# Editing a minibinder against a restriction endonuclease S subunit

The target is restriction endonuclease subunit S from Bacteroidales, possibly a single domain of it. The binding site consists mostly of loops, with hydrophobic side chains set among polar and charged ones.

Target sequence: MSIGIINKLDTPWIFTTHLQQDKWHIKYSELTEICQGGPLVGNLIVNEQKVFSDKSFGGPLLYFNNIVIIPMFIRKFCVTGFMLSAIELSTMRLKLAKGIYDLIYLDSIEENEILFYQDKNRNKLSKLSIDNIRLNLPQKVG

Starting binder, 90 residues: NREIIRQAEEIYRFLRDFLRREGSRRYLRELRRYHREFIRVLRRGERDEEVYERFFRILYDVFFDYPGDRRDQRRLRRLIQRLLELVNNQ

The binder meets the site with helices 3 and 4. Each candidate is built from the incumbent, the best design so far, and compared with it. Every structure and effect on binding here is a computed estimate, not a measurement.

## R70Q/N88A

Is the R70Q/N88A variant a weaker or stronger partner for the target?

Prediction: Stronger, it appears. On helix 4, Q70 packs against target Q36, which arginine only grazed. A88 gives up packing on target N7 and a hydrogen bond to T16, while binder L84 and E85 now reach T16. The smaller residue may let the helix settle closer, but neither edit can be credited alone. Both carry forward.

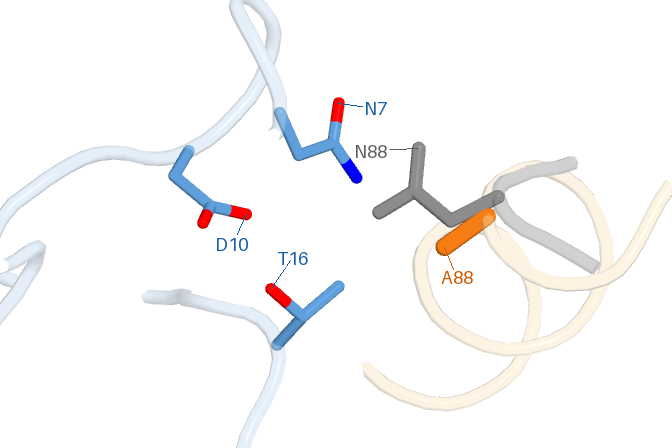
N88A beside target N7, D10 and T16, with the old side chain gray, the new one orange and target residues blue. In every panel, a dashed line is a polar contact in that particular model; some don't hold up in repeat predictions, and the text doesn't count them.

## E53Q/L84S

Does E53Q/L84S cost us anything in binding?

Prediction: Yes, a great deal, and no reliable pose emerges. E53 on helix 3 only brushes target L9, whereas L84 on helix 4 packs against target L9, I14, F15 and T16. Putting a small, polar serine on this largely hydrophobic patch is the likelier cause.

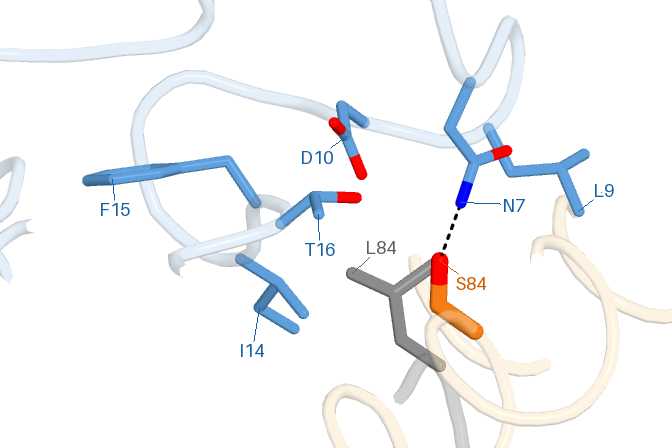
L84S with target L9, I14, F15 and T16.

## R77T/L84Y

Does R77T/L84Y compromise binding relative to the incumbent?

Prediction: Yes, severely, leaving the pose uncertain. R77 on helix 4 forms a salt bridge with target E33, hydrogen-bonds to the backbone of W13 and G38, and packs on I14 and L40. Threonine lacks that charge and reach, and tyrosine may be too bulky at 84. Either could be responsible.

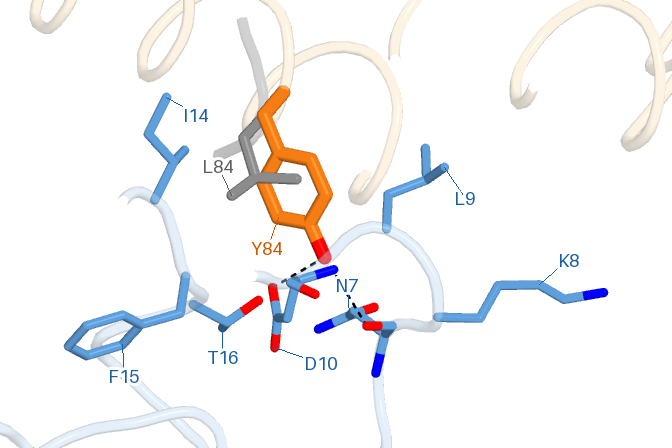
L84Y with target L9, I14, F15 and T16.

## E49Q/F63Q/Q73P/L84I

Does E49Q/F63Q/Q73P/L84I improve or worsen binding?

Prediction: It worsens it greatly, with no dependable pose. E49Q removes the charge that pairs helix 3 with target K8, and F63Q replaces a ring lying near target W13. Proline may distort helix 4, and isoleucine changes the shape at 84. These effects cannot be separated.

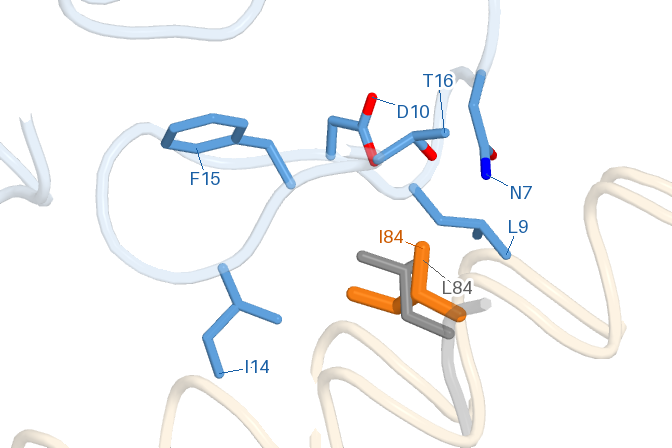
L84I with target L9, I14, F15 and T16.

## Y60R/R77P/E85L/A88G

Is Y60R/R77P/E85L/A88G a weaker or stronger partner?

Prediction: Far weaker, and its placement is unresolved. Y60 on helix 3 hydrogen-bonds to the backbone of target L9 and packs on T11 and I14. The candidate replaces it, along with R77 and the side chain at 85 that bonds to target T17. Proline and glycine may also destabilize helix 4.

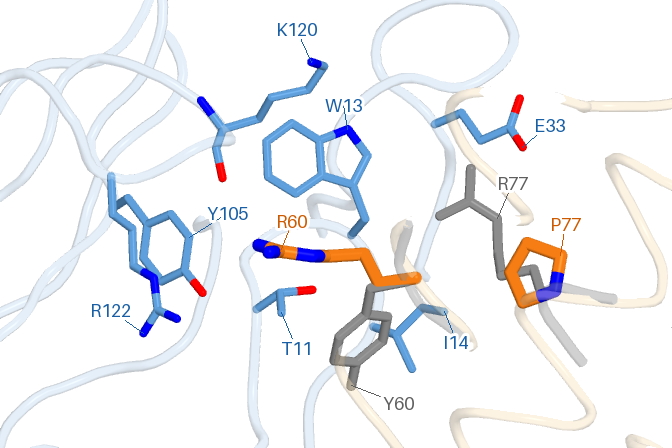
R77P and Y60R, laid onto the earlier design's pose, with target T11, W13, I14 and E33.

## Q81Y

Does Q81Y cost any binding?

Prediction: Yes, binding is lost. Q81 on helix 4 packs on target I14 and hydrogen-bonds to the backbone of F15. Tyrosine packs more widely and bonds to target T17, but the F15 bond disappears, as does the bond from binder E85 to the T17 side chain. Binder R57 also nears the like-charged target R122. The added packing apparently does not repay these changes.

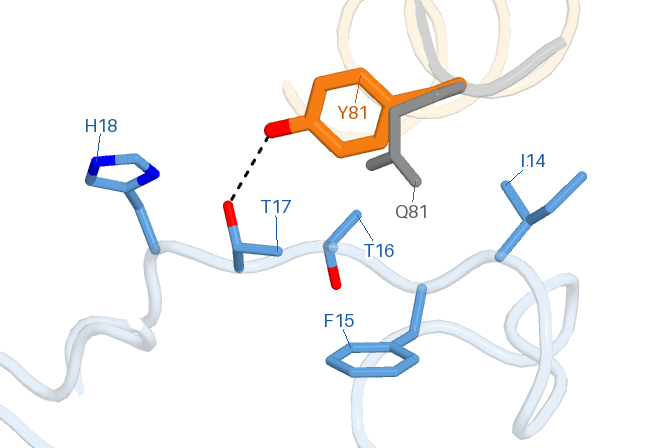
Q81Y with target I14, F15 and T17.

## E49L/E53D/F64Y/E85D

Does E49L/E53D/F64Y/E85D compromise binding?

Prediction: Yes, badly. Y64 on helix 3 packs on target W13 and K120 as phenylalanine did, and D53 still skims L9. However, L49 loses the salt bridge to target K8, and the shorter D85 loses hold of T16 and T17. These losses are the likely causes, so the incumbent stays.

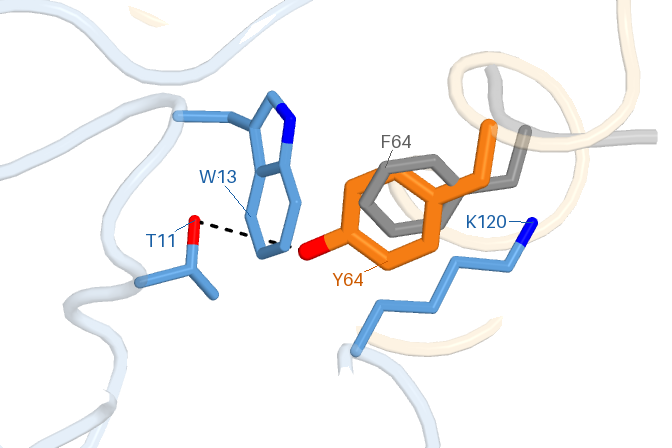
F64Y with target T11, W13 and K120.

## E49Y

Can you tell whether E49Y improves or worsens binding?

Prediction: It worsens it. Tyrosine packs on target L9 but gives up the salt bridge with K8. This single edit suggests that a complementary charge is worth more here than extra hydrophobic contact.

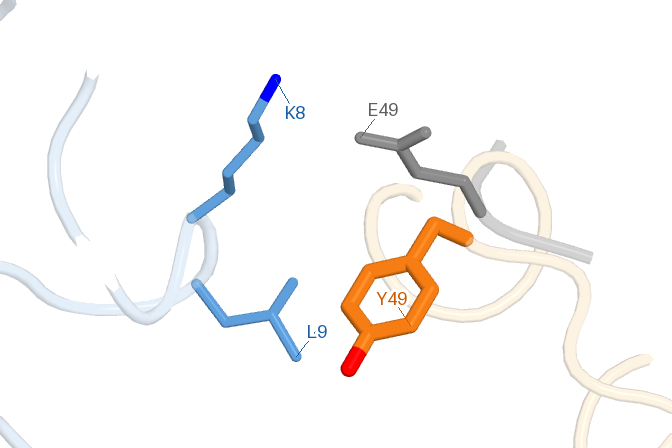
E49Y with target K8 and L9.

## Y52N

Is the Y52N variant a weaker or stronger partner?

Prediction: Weaker, it appears. Asparagine at this helix 3 position packs on target L9, which the incumbent's tyrosine meets only lightly, so the contacts do not explain the decline. Asparagine's poorer helix-forming tendency may contribute.

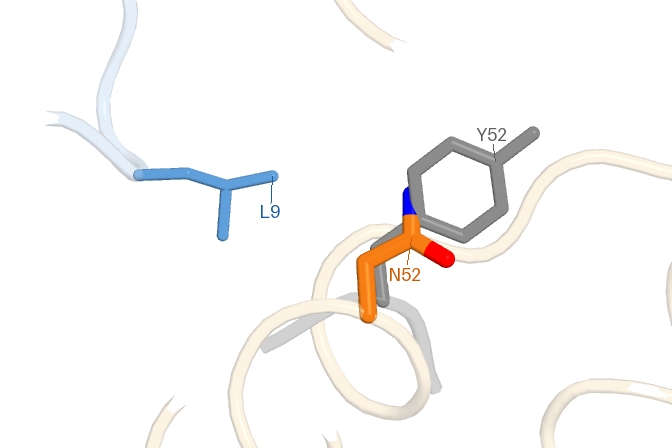
Y52N with target L9.

## I39V

Does I39V cost us any binding?

Prediction: Yes, binding weakens. Position 39 lies on binder helix 2, and neither residue makes lasting contact with the target. The interface offers no explanation, though losing a methyl group might loosen the binder's own packing.

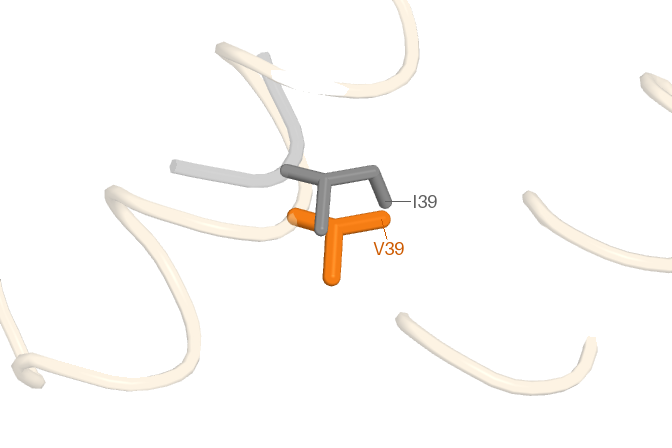
I39V, with no target residue close enough to draw.

## E85Q

Does E85Q compromise binding relative to the incumbent?

Prediction: No, it is an improvement. Glutamine keeps the packing on target T16 and the bond to the T17 backbone, and adds packing and a backbone hydrogen bond at H18. Binder Q70 also gains a hydrogen bond to target Q36. An amide both donates and accepts hydrogen bonds, which probably suits this exposed backbone. E85Q carries forward.

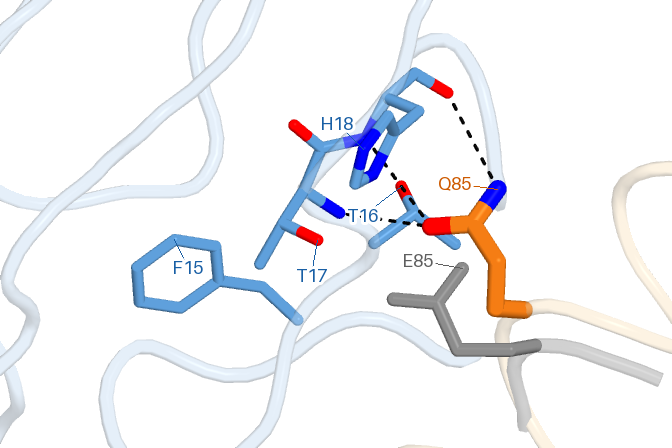
E85Q with target T16, T17 and H18.

## V87T

Does V87T improve or worsen binding?

Prediction: Neither; it looks neutral. V87 on helix 4 only grazes target L9, and the similarly sized threonine makes no stable contact. This peripheral position seems to tolerate a hydroxyl, but the edit is not kept.

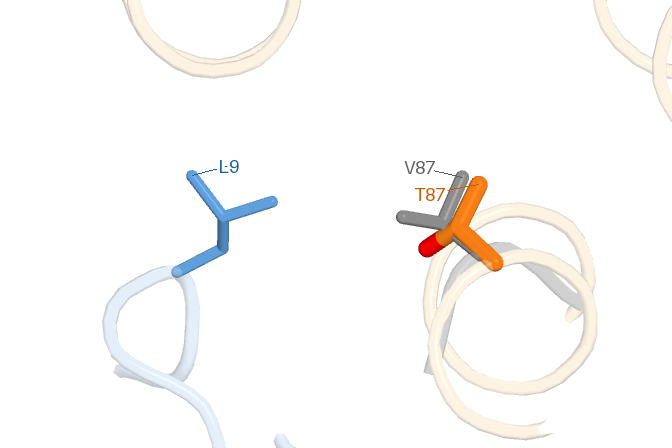
V87T with target L9.

## F64D/Q70R

Is F64D/Q70R a weaker or stronger partner?

Prediction: Apparently neither. D64 trades packing on target W13 for a salt bridge with K120. R70 still packs on target Q36 but loses the hydrogen bond, and binder R77 loses its bond to the G38 backbone. Gains and losses seem to cancel, and the incumbent stands.

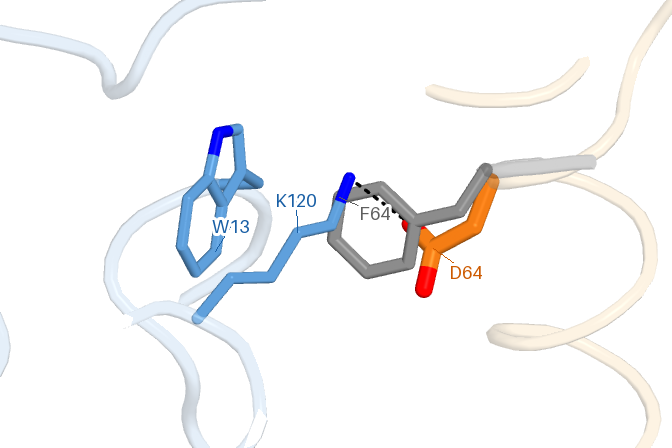
F64D with target W13 and K120.

## E49K/R77I/I80L/L84F

Does E49K/R77I/I80L/L84F cost anything in binding?

Prediction: Yes, heavily, and no trustworthy pose remains. Lysine puts a positive charge where glutamate paired with target K8, and isoleucine cannot supply the polar bonds of R77. The edits at 80 and 84 both reshape the surface meeting target I14. Any of these could contribute.

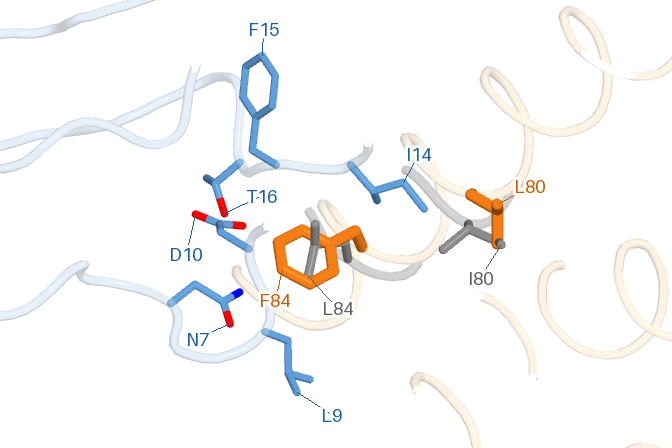
L84F and I80L with target L9, I14 and F15.

## Q81H/Q85L

Does Q81H/Q85L compromise binding?

Prediction: Yes, it does. H81 preserves the contacts with target I14 and F15. L85 still packs on T16 but loses the H18 packing and the backbone bonds to T17 and H18. That points to leucine's lack of polar groups, though the edits are not tested separately.

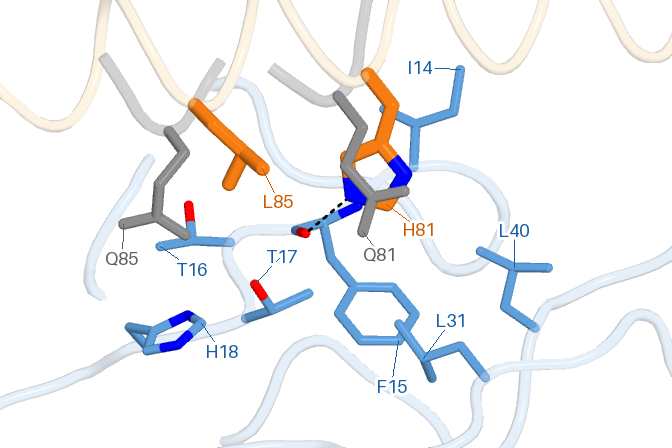
Q81H and Q85L with target I14, F15, T16, T17 and H18.

## Y60P/F63R/R74G/Q85G

Can you tell whether Y60P/F63R/R74G/Q85G improves or worsens binding?

Prediction: It worsens it sharply, leaving the pose in doubt. F63 and R74 only brush target W13 and E33, respectively, but Y60 and Q85 provide both packing and backbone hydrogen bonds. Besides removing those side chains, the proline and glycines may disrupt both interface helices.

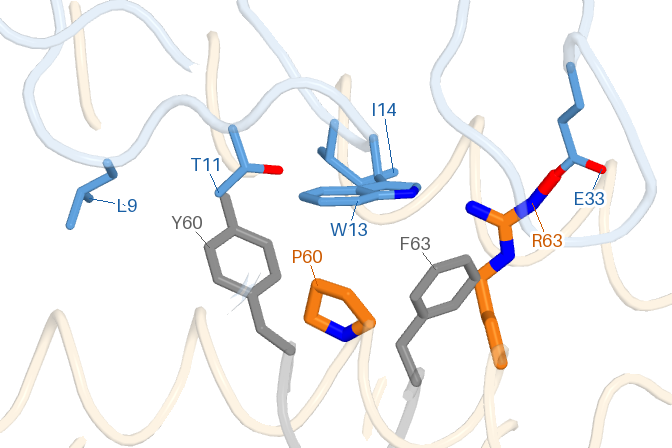
Y60P and F63R with target L9, T11, W13, I14 and E33.

## F64D/P67K/Q70R/D72F

Is F64D/P67K/Q70R/D72F a weaker or stronger partner?

Prediction: Stronger, it appears. D64 pairs with target K120, R70 forms a salt bridge with E33 while packing on Q36, and binder Q81 shifts from target I14 to bond with T17. Since F64D/Q70R alone looks neutral, the gain seems to need P67K, D72F or both.

Their own contacts do not explain it: K67, in the loop between the interface helices, sits near the like-charged target K120, and F72 stays clear of the target. They may instead adjust how helix 4 lies. All four edits carry forward.

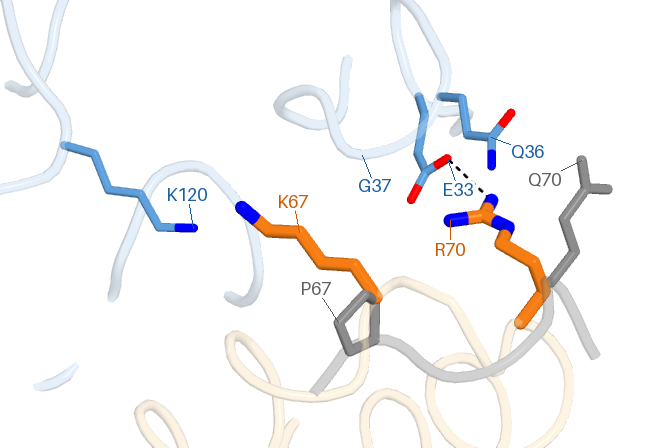
Q70R and P67K with target E33, Q36 and K120.

## R70L

Does R70L cost us anything in binding?

Prediction: Yes, a large amount. Leucine loses both the salt bridge with target E33 and the packing on Q36. Further along helix 4, Q81 and Q85 lose their bonds to target T17. A long polar side chain at 70 may help seat the whole helix, so R70 stays.

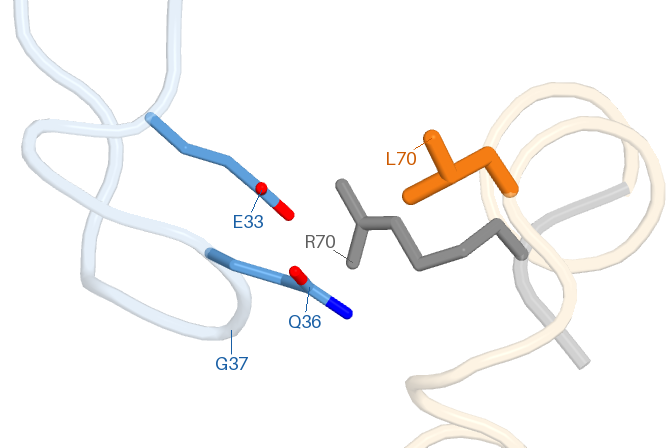
R70L with target E33, Q36 and G37.

## The resulting design

The best design is the F64D/P67K/Q70R/D72F candidate. Relative to the start, it carries F64D/P67K/D72F/E85Q/N88A, with position 70 back to arginine. It is predicted to bind far better than the starting binder, through a confidently modelled interface.

Final sequence: NREIIRQAEEIYRFLRDFLRREGSRRYLRELRRYHREFIRVLRRGERDEEVYERFFRILYDVFDDYKGDRRFQRRLRRLIQRLLQLVANQ

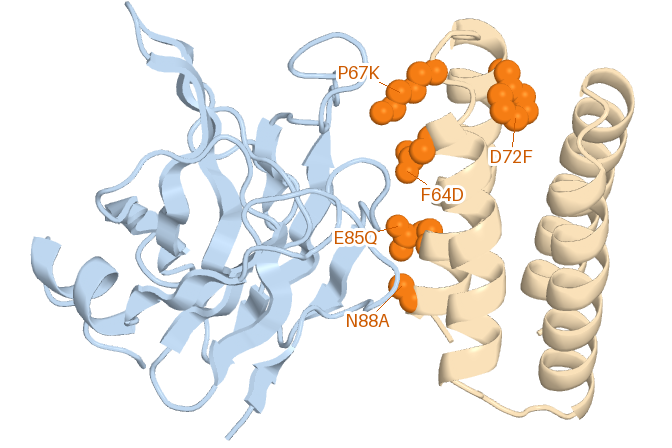
The final complex, with the target pale blue, the binder pale orange and side chains that differ from the start as orange spheres.

## What this target wants from a binder

The predictions favor a hydrophobic center, with binder F56, Y60, F63, I80 and L84 covering target L9, I14 and F15. Y60 also bonds to the target backbone. Every candidate that replaces Y60, R77 or L84 fares far worse, although always with other edits present.

Around that center, they favor long polar side chains: arginine at 77 for target E33 and the W13 backbone, arginine or glutamine at 70 near Q36, and glutamines at 81 and 85 along target F15 to H18. Glutamate at 49 is preferred near target K8, although that salt bridge is not among the final design's contacts. Position 64 accommodates phenylalanine or aspartate against target K120, and 88 accommodates alanine.

The predictions argue against leucine at 70, tyrosine at 49 or 81 and, less directly, a short or nonpolar side chain at 85 or proline and glycine in the interface helices. They also favor keeping binder I39 and Y52, whose value the target contacts do not explain.